Q: The target is a thioesterase from Actinomycetes: MRHEVTGADTAVSLGSGDVPVLATPRLIAWLEAATVRAAAPFTAPGRTTVGTEIRVRHLRATPVGGRVEVTAEAPAAEGRRLTFRVSAVDGAGELVADGEIHRVLVDRERFLASAPAAPAARPEGTEDSGNSKDSEG

The starting nanobody, numbered sequentially along its chain, is: QVQLVESGGGLVQPGGSLRLSCAASGFTFSYSAMTWVRQAPGKGPEWIAVIDGDIIHPRTDSTKGRFTISRDNAKNTLYLQMTSLKPEDTALYYCAKEGGFNAELDYRGPGTQVTVSS

Computed backbone of the complex, before any changes:
Amino acid sequence: MRHEVTGADTAVSLGSGDVPVLATPRLIAWLEAATVRAAAPFTAPGRTTVGTEIRVRHLRATPVGGRVEVTAEAPAAEGRRLTFRVSAVDGAGELVADGEIHRVLVDRERFLASAPAAPAARPEGTEDSGNSKDSEG
Amino acid sequence: QVQLVESGGGLVQPGGSLRLSCAASGFTFSYSAMTWVRQAPGKGPEWIAVIDGDIIHPRTDSTKGRFTISRDNAKNTLYLQMTSLKPEDTALYYCAKEGGFNAELDYRGPGTQVTVSS
């Protein structure tokens, strides 16, 4: 997958840092999208994959207007776990990132049904004060 | 309280067959993804296959076509039918329950030894 870094992709724009270069969380999102495509041969109707673990080194800054090509290799499969080796290179062919991403094969409907139920409506007047611990979320 | 107990291992000649069983208790068996894993001395664990609902994913190429995973939800029992056994299949075979979210092995049994030798 090929990407061009925009101002919206920078650390300063995402709040993950104060520099105007490709944000690590944005790069990780691009790498994860590559694993979604690489996982496609392992899925079937009603089945999907979900991300569970990410170990990525971000090795080179990429400025706005720079190119990044992300790659996910065919995964190793252990039970329902799929393990992908991932990498990214820039327009000059320099290594930008490498690492490992895990995805798990799940039944889509069962996975969504097992998610925690939406919280009940909040009781009147008990939250959002400046002293509340739930404001950190 | 979760228990997994394997049986059916033993000494068998090359070309022979065995059926391993795994009796499960202490959890909702039918909702769980279950797997057979083998481990030979000095080697890492090797996933044979996983069964999740009625979907089967074979994982070890050298056992494809020879080993068949199945389950009987009414008896809370996981099976591994092994045919055309080879000396390299000699290992401790154990069943395991995968975790729902991250597919880590939550629980495993003590295993049953399979030894393929003439």

A: All structures and binding changes here are computed predictions, not measurements.

Q: The first round is F101N, in the binder's CDR3, where phenylalanine rests against target T52 and F111. How does binding shift, if at all?

A: It is predicted to shift downward, so the start remains the incumbent, the design to beat. No reliable pose emerges, but a small polar amide probably cannot replace the ring's hydrophobic packing.

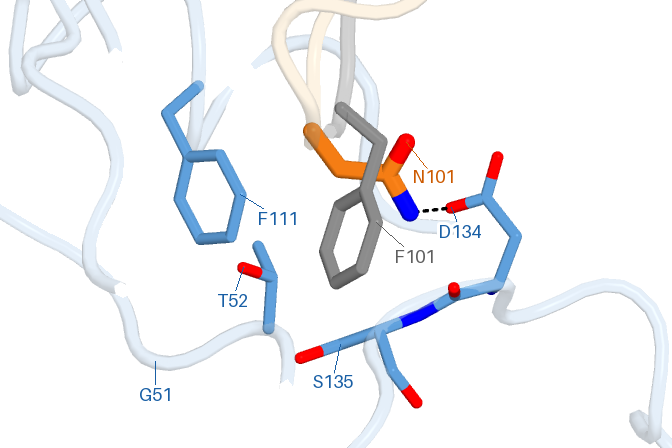
F101N is shown near target T52 and F111, with the old side chain gray, the new one orange and target residues blue. The close-ups each come from a single predicted structure, whose polar contacts are dashed; the discussion ignores those that don't recur across predictions.

Q: A103K replaces a CDR3 alanine touching target R80 and V104. Stronger binder, weaker binder or no change?

A: A weaker binder in the prediction, with an uncertain pose. Lysine may be too long here, and its positive charge may repel nearby target arginines.

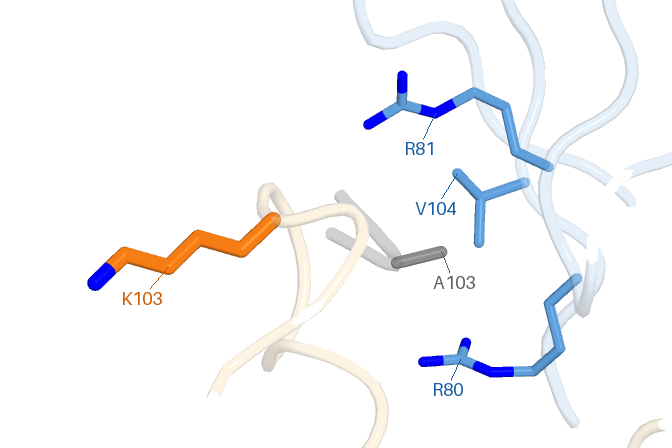
A103K is laid onto the earlier design's pose beside target R80, R81 and V104.

Q: Imagine A103G with E104D, removing that methyl group and shortening the glutamate that pairs with target R81. How would affinity compare?

A: Predicted affinity is lower than the incumbent's, and the placement is unclear. Lost packing, a looser loop or a stretched salt bridge could each contribute.

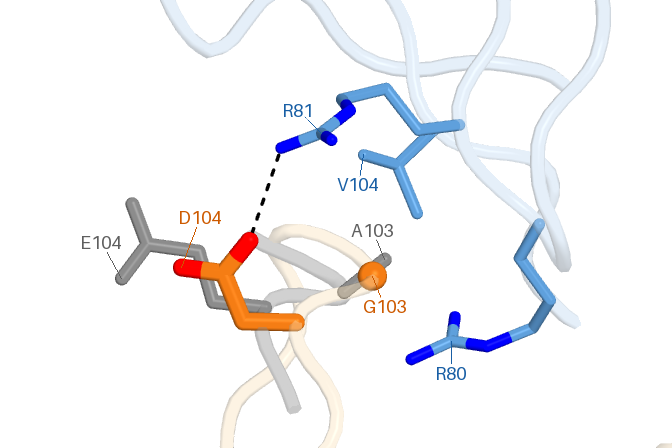
A103G and E104D appear with target R80, R81 and V104.

Q: In CDR3, G100 hydrogen-bonds to target R80 through its backbone. Does G100Y enhance binding?

A: Yes, predicted binding is greatly enhanced, making this the incumbent. Tyrosine keeps that bond, nestles against target R80, V106, R110 and F111, and hydrogen-bonds to the backbone of target D107. Its ring probably fills space glycine leaves empty, outweighing the contacts lost by binder W47 and V50.

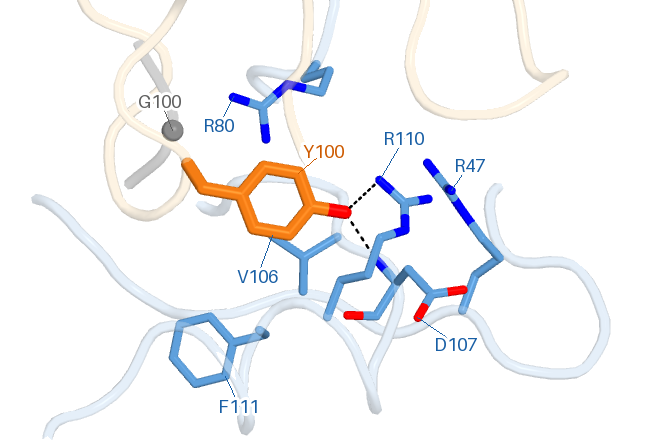
G100Y is shown among target R80, V106, D107, R110 and F111.

Q: Next come R59N and A103Q. CDR2's R59 lies against the target's E78–G79 loop, salt-bridging E78, while A103 touches target R80 and V104. How does binding shift?

A: Sharply downward, by the prediction, with no dependable pose. Losing the charge pair or crowding position 103 could be responsible, but this round cannot separate them.

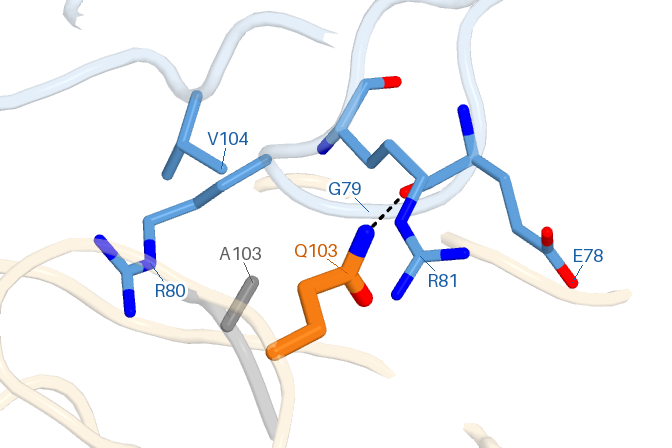
A103Q appears with target E78, G79, R80, R81 and V104.

Q: Y100G removes the ring lodged against target V106, R110 and F111, and A103I enlarges the alanine beside target V104. Stronger, weaker or unchanged?

A: Much weaker, as modelled, and not reliably placed. Undoing the tyrosine probably costs a lot, and isoleucine may add crowding.

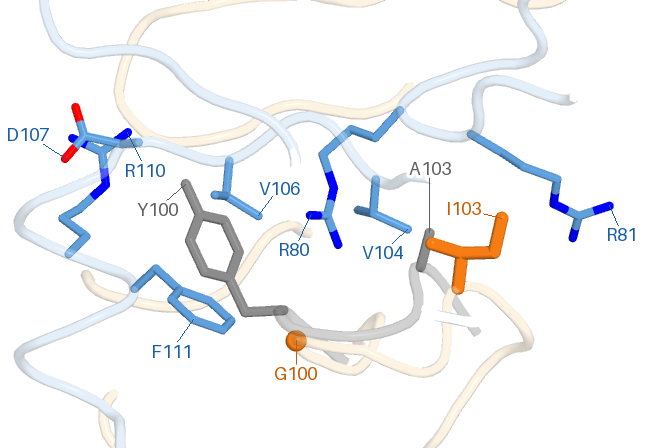
Y100G and A103I are shown with target R80, V104, V106, R110 and F111.

Q: Suppose the incumbent takes Y31D in CDR1 and Y100E, replacing tyrosines that both touch target R110. How would affinity compare?

A: Expected affinity is far lower, and the pose is unresolved. Acids might seem to suit an arginine-rich surface, but charge apparently cannot substitute for aromatic packing at one or both sites.

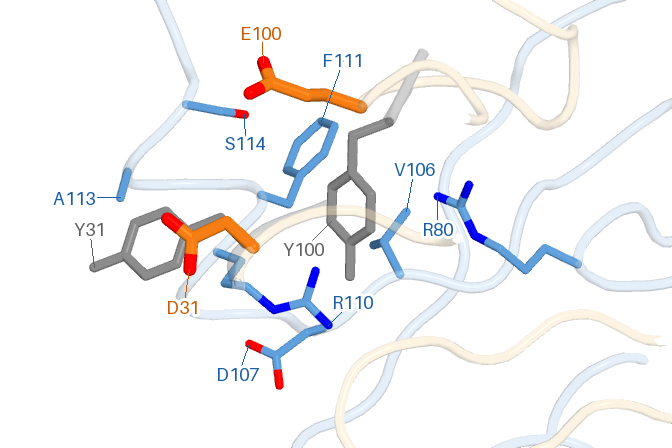
Y31D and Y100E appear near target R80, D107, R110 and F111.

Q: G53, in CDR2, only grazes target R110. Is binding enhanced by G53Q?

A: No, predicted binding is diminished. Glutamine leans on target R110, and binder H57 gains a hydrogen bond to target R47, so the contacts don't explain the loss. The loop may need glycine's backbone freedom.

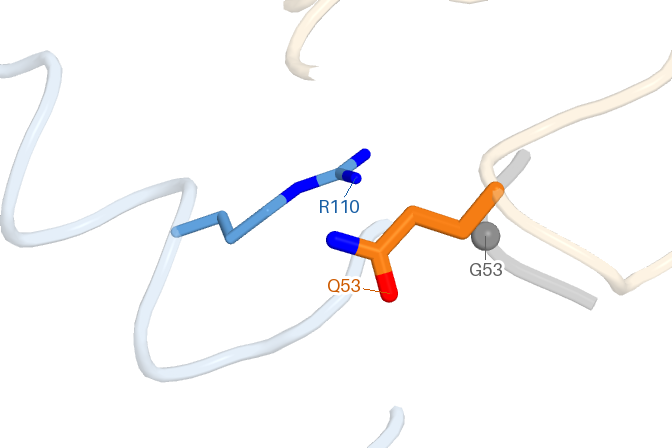
G53Q is shown beside target R110.

Q: A103V puts a branched side chain where alanine meets target R80 and V104. Which way does binding move?

A: Downward, in the prediction. Valine also reaches target R81, but binder Y100 loses its hold on target R80, and binder N102's backbone bond switches from target R81 to R80. Even modest bulk seems to displace CDR3.

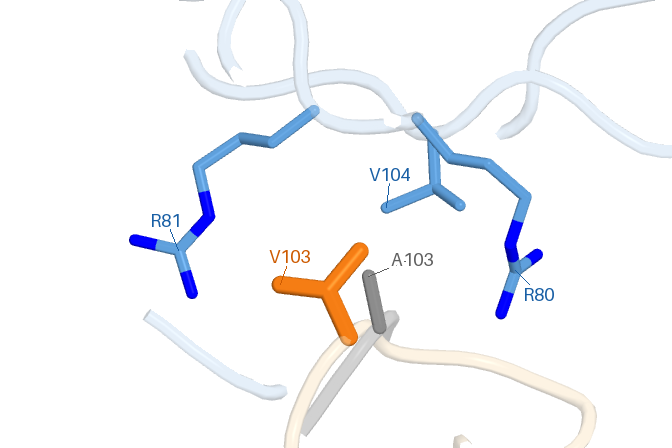
A103V appears with target R80, R81 and V104.

Q: Now take Y31E with D52E. Y31 touches target R110, while CDR2's D52 salt-bridges target R47 and R110 and contacts R80. Stronger, weaker or no change?

A: A far weaker predicted binder, without a trustworthy pose. Glutamate keeps aspartate's charge, but its extra length may misalign the bridges. Losing the tyrosine could matter too.

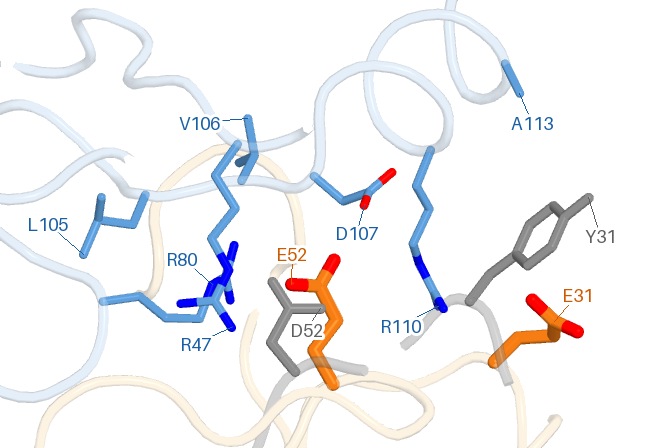
Y31E and D52E are shown with target R47, R80 and R110.

Q: Picture H57Y with F101Y. The CDR2 histidine contacts target G79 and R80, and the phenylalanine contacts target F111. How would affinity compare?

A: Computed affinity is comparable, so the incumbent stays. Both tyrosines keep those contacts. Y57 also reaches target L105 and hydrogen-bonds to target R47, while Y101 bonds to the backbone of target S114. Binder D52 gains a salt bridge to target R80 as binder G99 loses its bond there. The rings seem tolerated, with gains and losses perhaps cancelling.

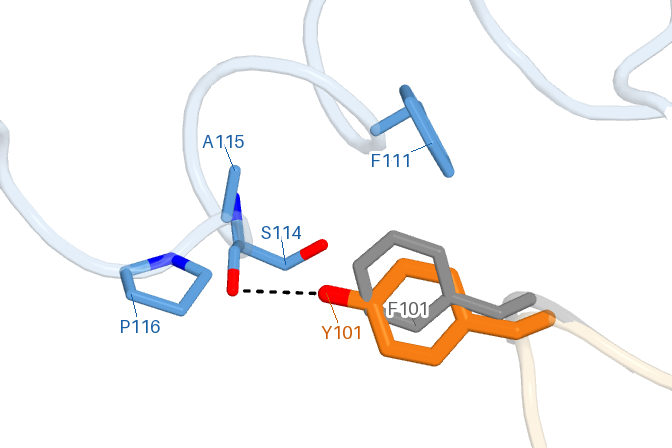
F101Y appears beside target F111, S114, A115 and P116.

Q: CDR2's I55 rests on target R47, and CDR3's G99 bonds through its backbone to target R80. Do I55V and G99N together enhance binding?

A: Yes, modelled binding is enhanced, and both edits join the incumbent. Those contacts persist, while binder D52 adds a backbone hydrogen bond to target R47 and binder N102 meets target T52. The loops may settle more favorably, though neither edit can be credited alone.

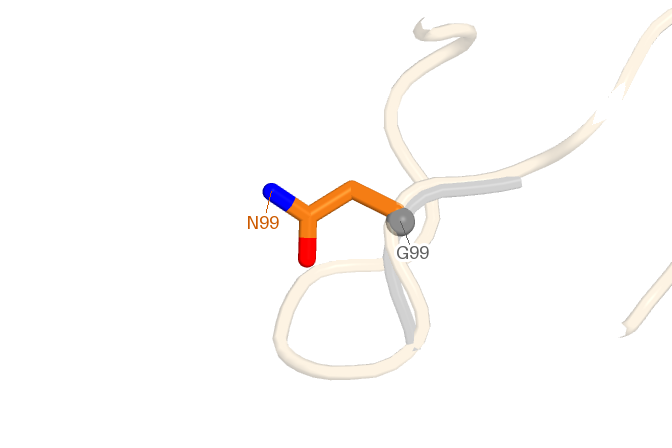
G99N is shown with no target residue close enough to draw.

Q: That CDR3 asparagine, besides touching target T52, bonds through its backbone to target R81. How does binding shift with N102S?

A: It is predicted to shift upward, and the edit is carried forward. Serine keeps the backbone bond and gives up the T52 contact. The contacts don't account for the gain, though a smaller residue may fit more easily.

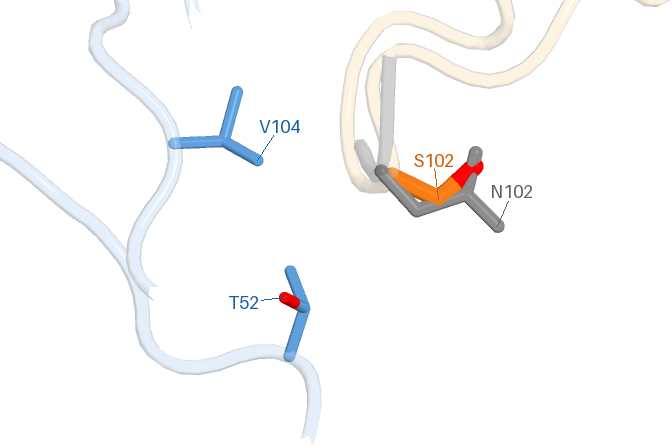
N102S appears near target T52 and V104.

Q: H57N replaces a ring now lying against target G79, R80 and L105. Which bin: stronger, weaker or no change?

A: Weaker, as computed. Asparagine retains only G79, and binder Y31 loses touch with target R110. A ring, whether histidine or tyrosine, probably covers this patch better.

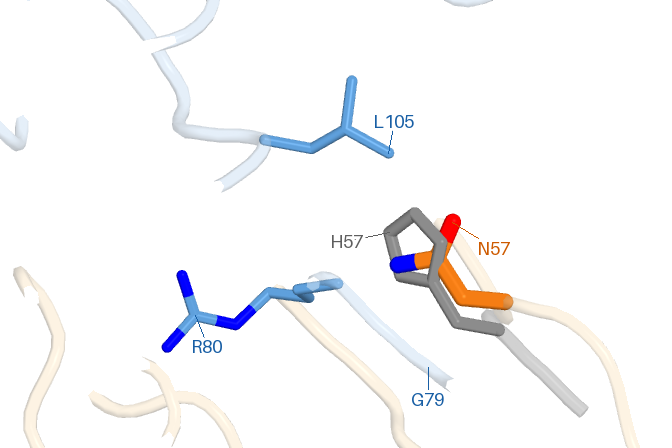
H57N is shown with target G79, R80 and L105.

Q: Imagine changing only S102, whose backbone bonds to target R81. How would affinity compare with S102Y?

A: Predicted affinity is lower than the incumbent's. Tyrosine keeps that bond, touches target T52 and hydrogen-bonds to target E53, so contacts alone mislead here. The ranking of serine above both asparagine and tyrosine suggests that small size matters more.

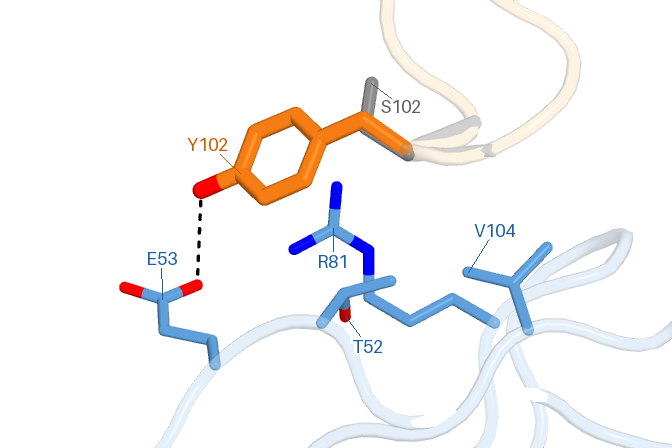
S102Y appears among target T52, E53, R81 and V104.

Q: In the incumbent, A103 touches just target V104. Does A103L enhance binding?

A: No, it is expected to diminish it. Leucine adds contact with target R80 and R81, and binder P58 gains a backbone bond with target G79. As with valine, accommodating the bulk probably costs more than the contacts return.

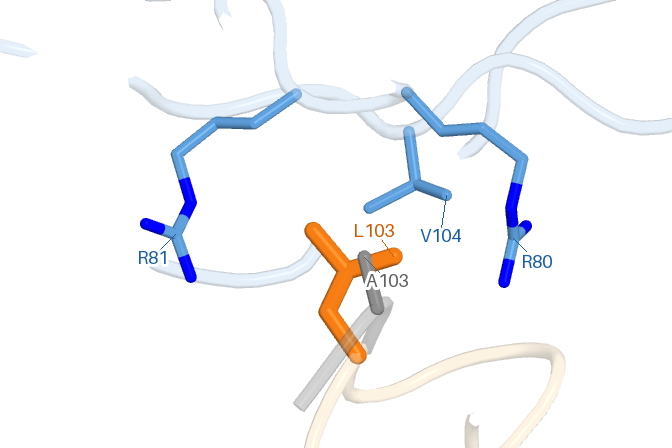
A103L is shown beside target R80, R81 and V104.

Q: V55D and R59Y alter CDR2, where valine touches target R47 and arginine lies along target E78 and G79. Does binding shift?

A: Predicted binding is essentially unmoved, so the incumbent stands. D55 salt-bridges target R47 and Y59 keeps the loop contacts. However, binder H57 loses target R80 and L105, and Y100 loses a hydrogen bond to target R110, which may offset the gains.

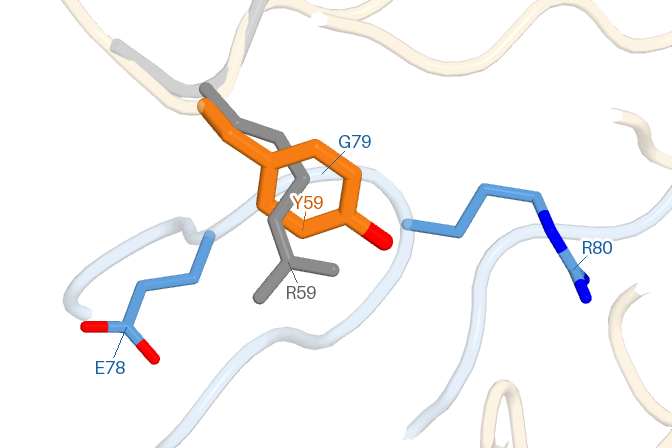
R59Y appears with target E78, G79 and R80.

Q: Which design comes out best overall?

A: The one carrying I55V, G99N, G100Y and N102S, predicted to bind far better than the start, with a confidently modelled interface: QVQLVESGGGLVQPGGSLRLSCAASGFTFSYSAMTWVRQAPGKGPEWIAVIDGDVIHPRTDSTKGRFTISRDNAKNTLYLQMTSLKPEDTALYYCAKENYFSAELDYRGPGTQVTVSS

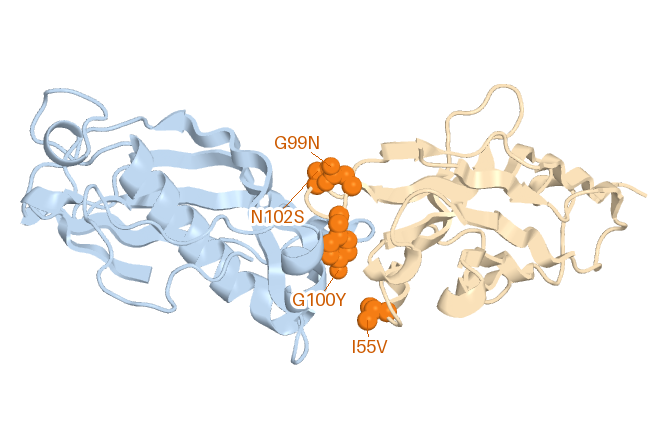
The whole final complex shows the target in pale blue, the binder in pale orange and the side chains that differ from the start as orange spheres.

Q: What does this target want from a binder?

A: The predictions favor aromatic packing from CDR3: above all Y100, against target R80, V106, R110 and F111, with a ring at 101 also meeting target F111. Beside these they favor small residues, with serine at 102 bonding through its backbone to target R81 and alanine at 103 against target V104.

In the favored design, acids meet the target's arginines: binder D52 pairs with R47 and R110, and binder E98, never varied, pairs with R80. The predictions also prefer glycine at 53, a ring at 57, and V55 with N99 as a pair.

They disfavor bulk at 102 or 103, asparagine in place of the rings at 57 or 101, and the combinations that put acids in place of interface tyrosines. Extra contacts alone do not ensure better predicted binding.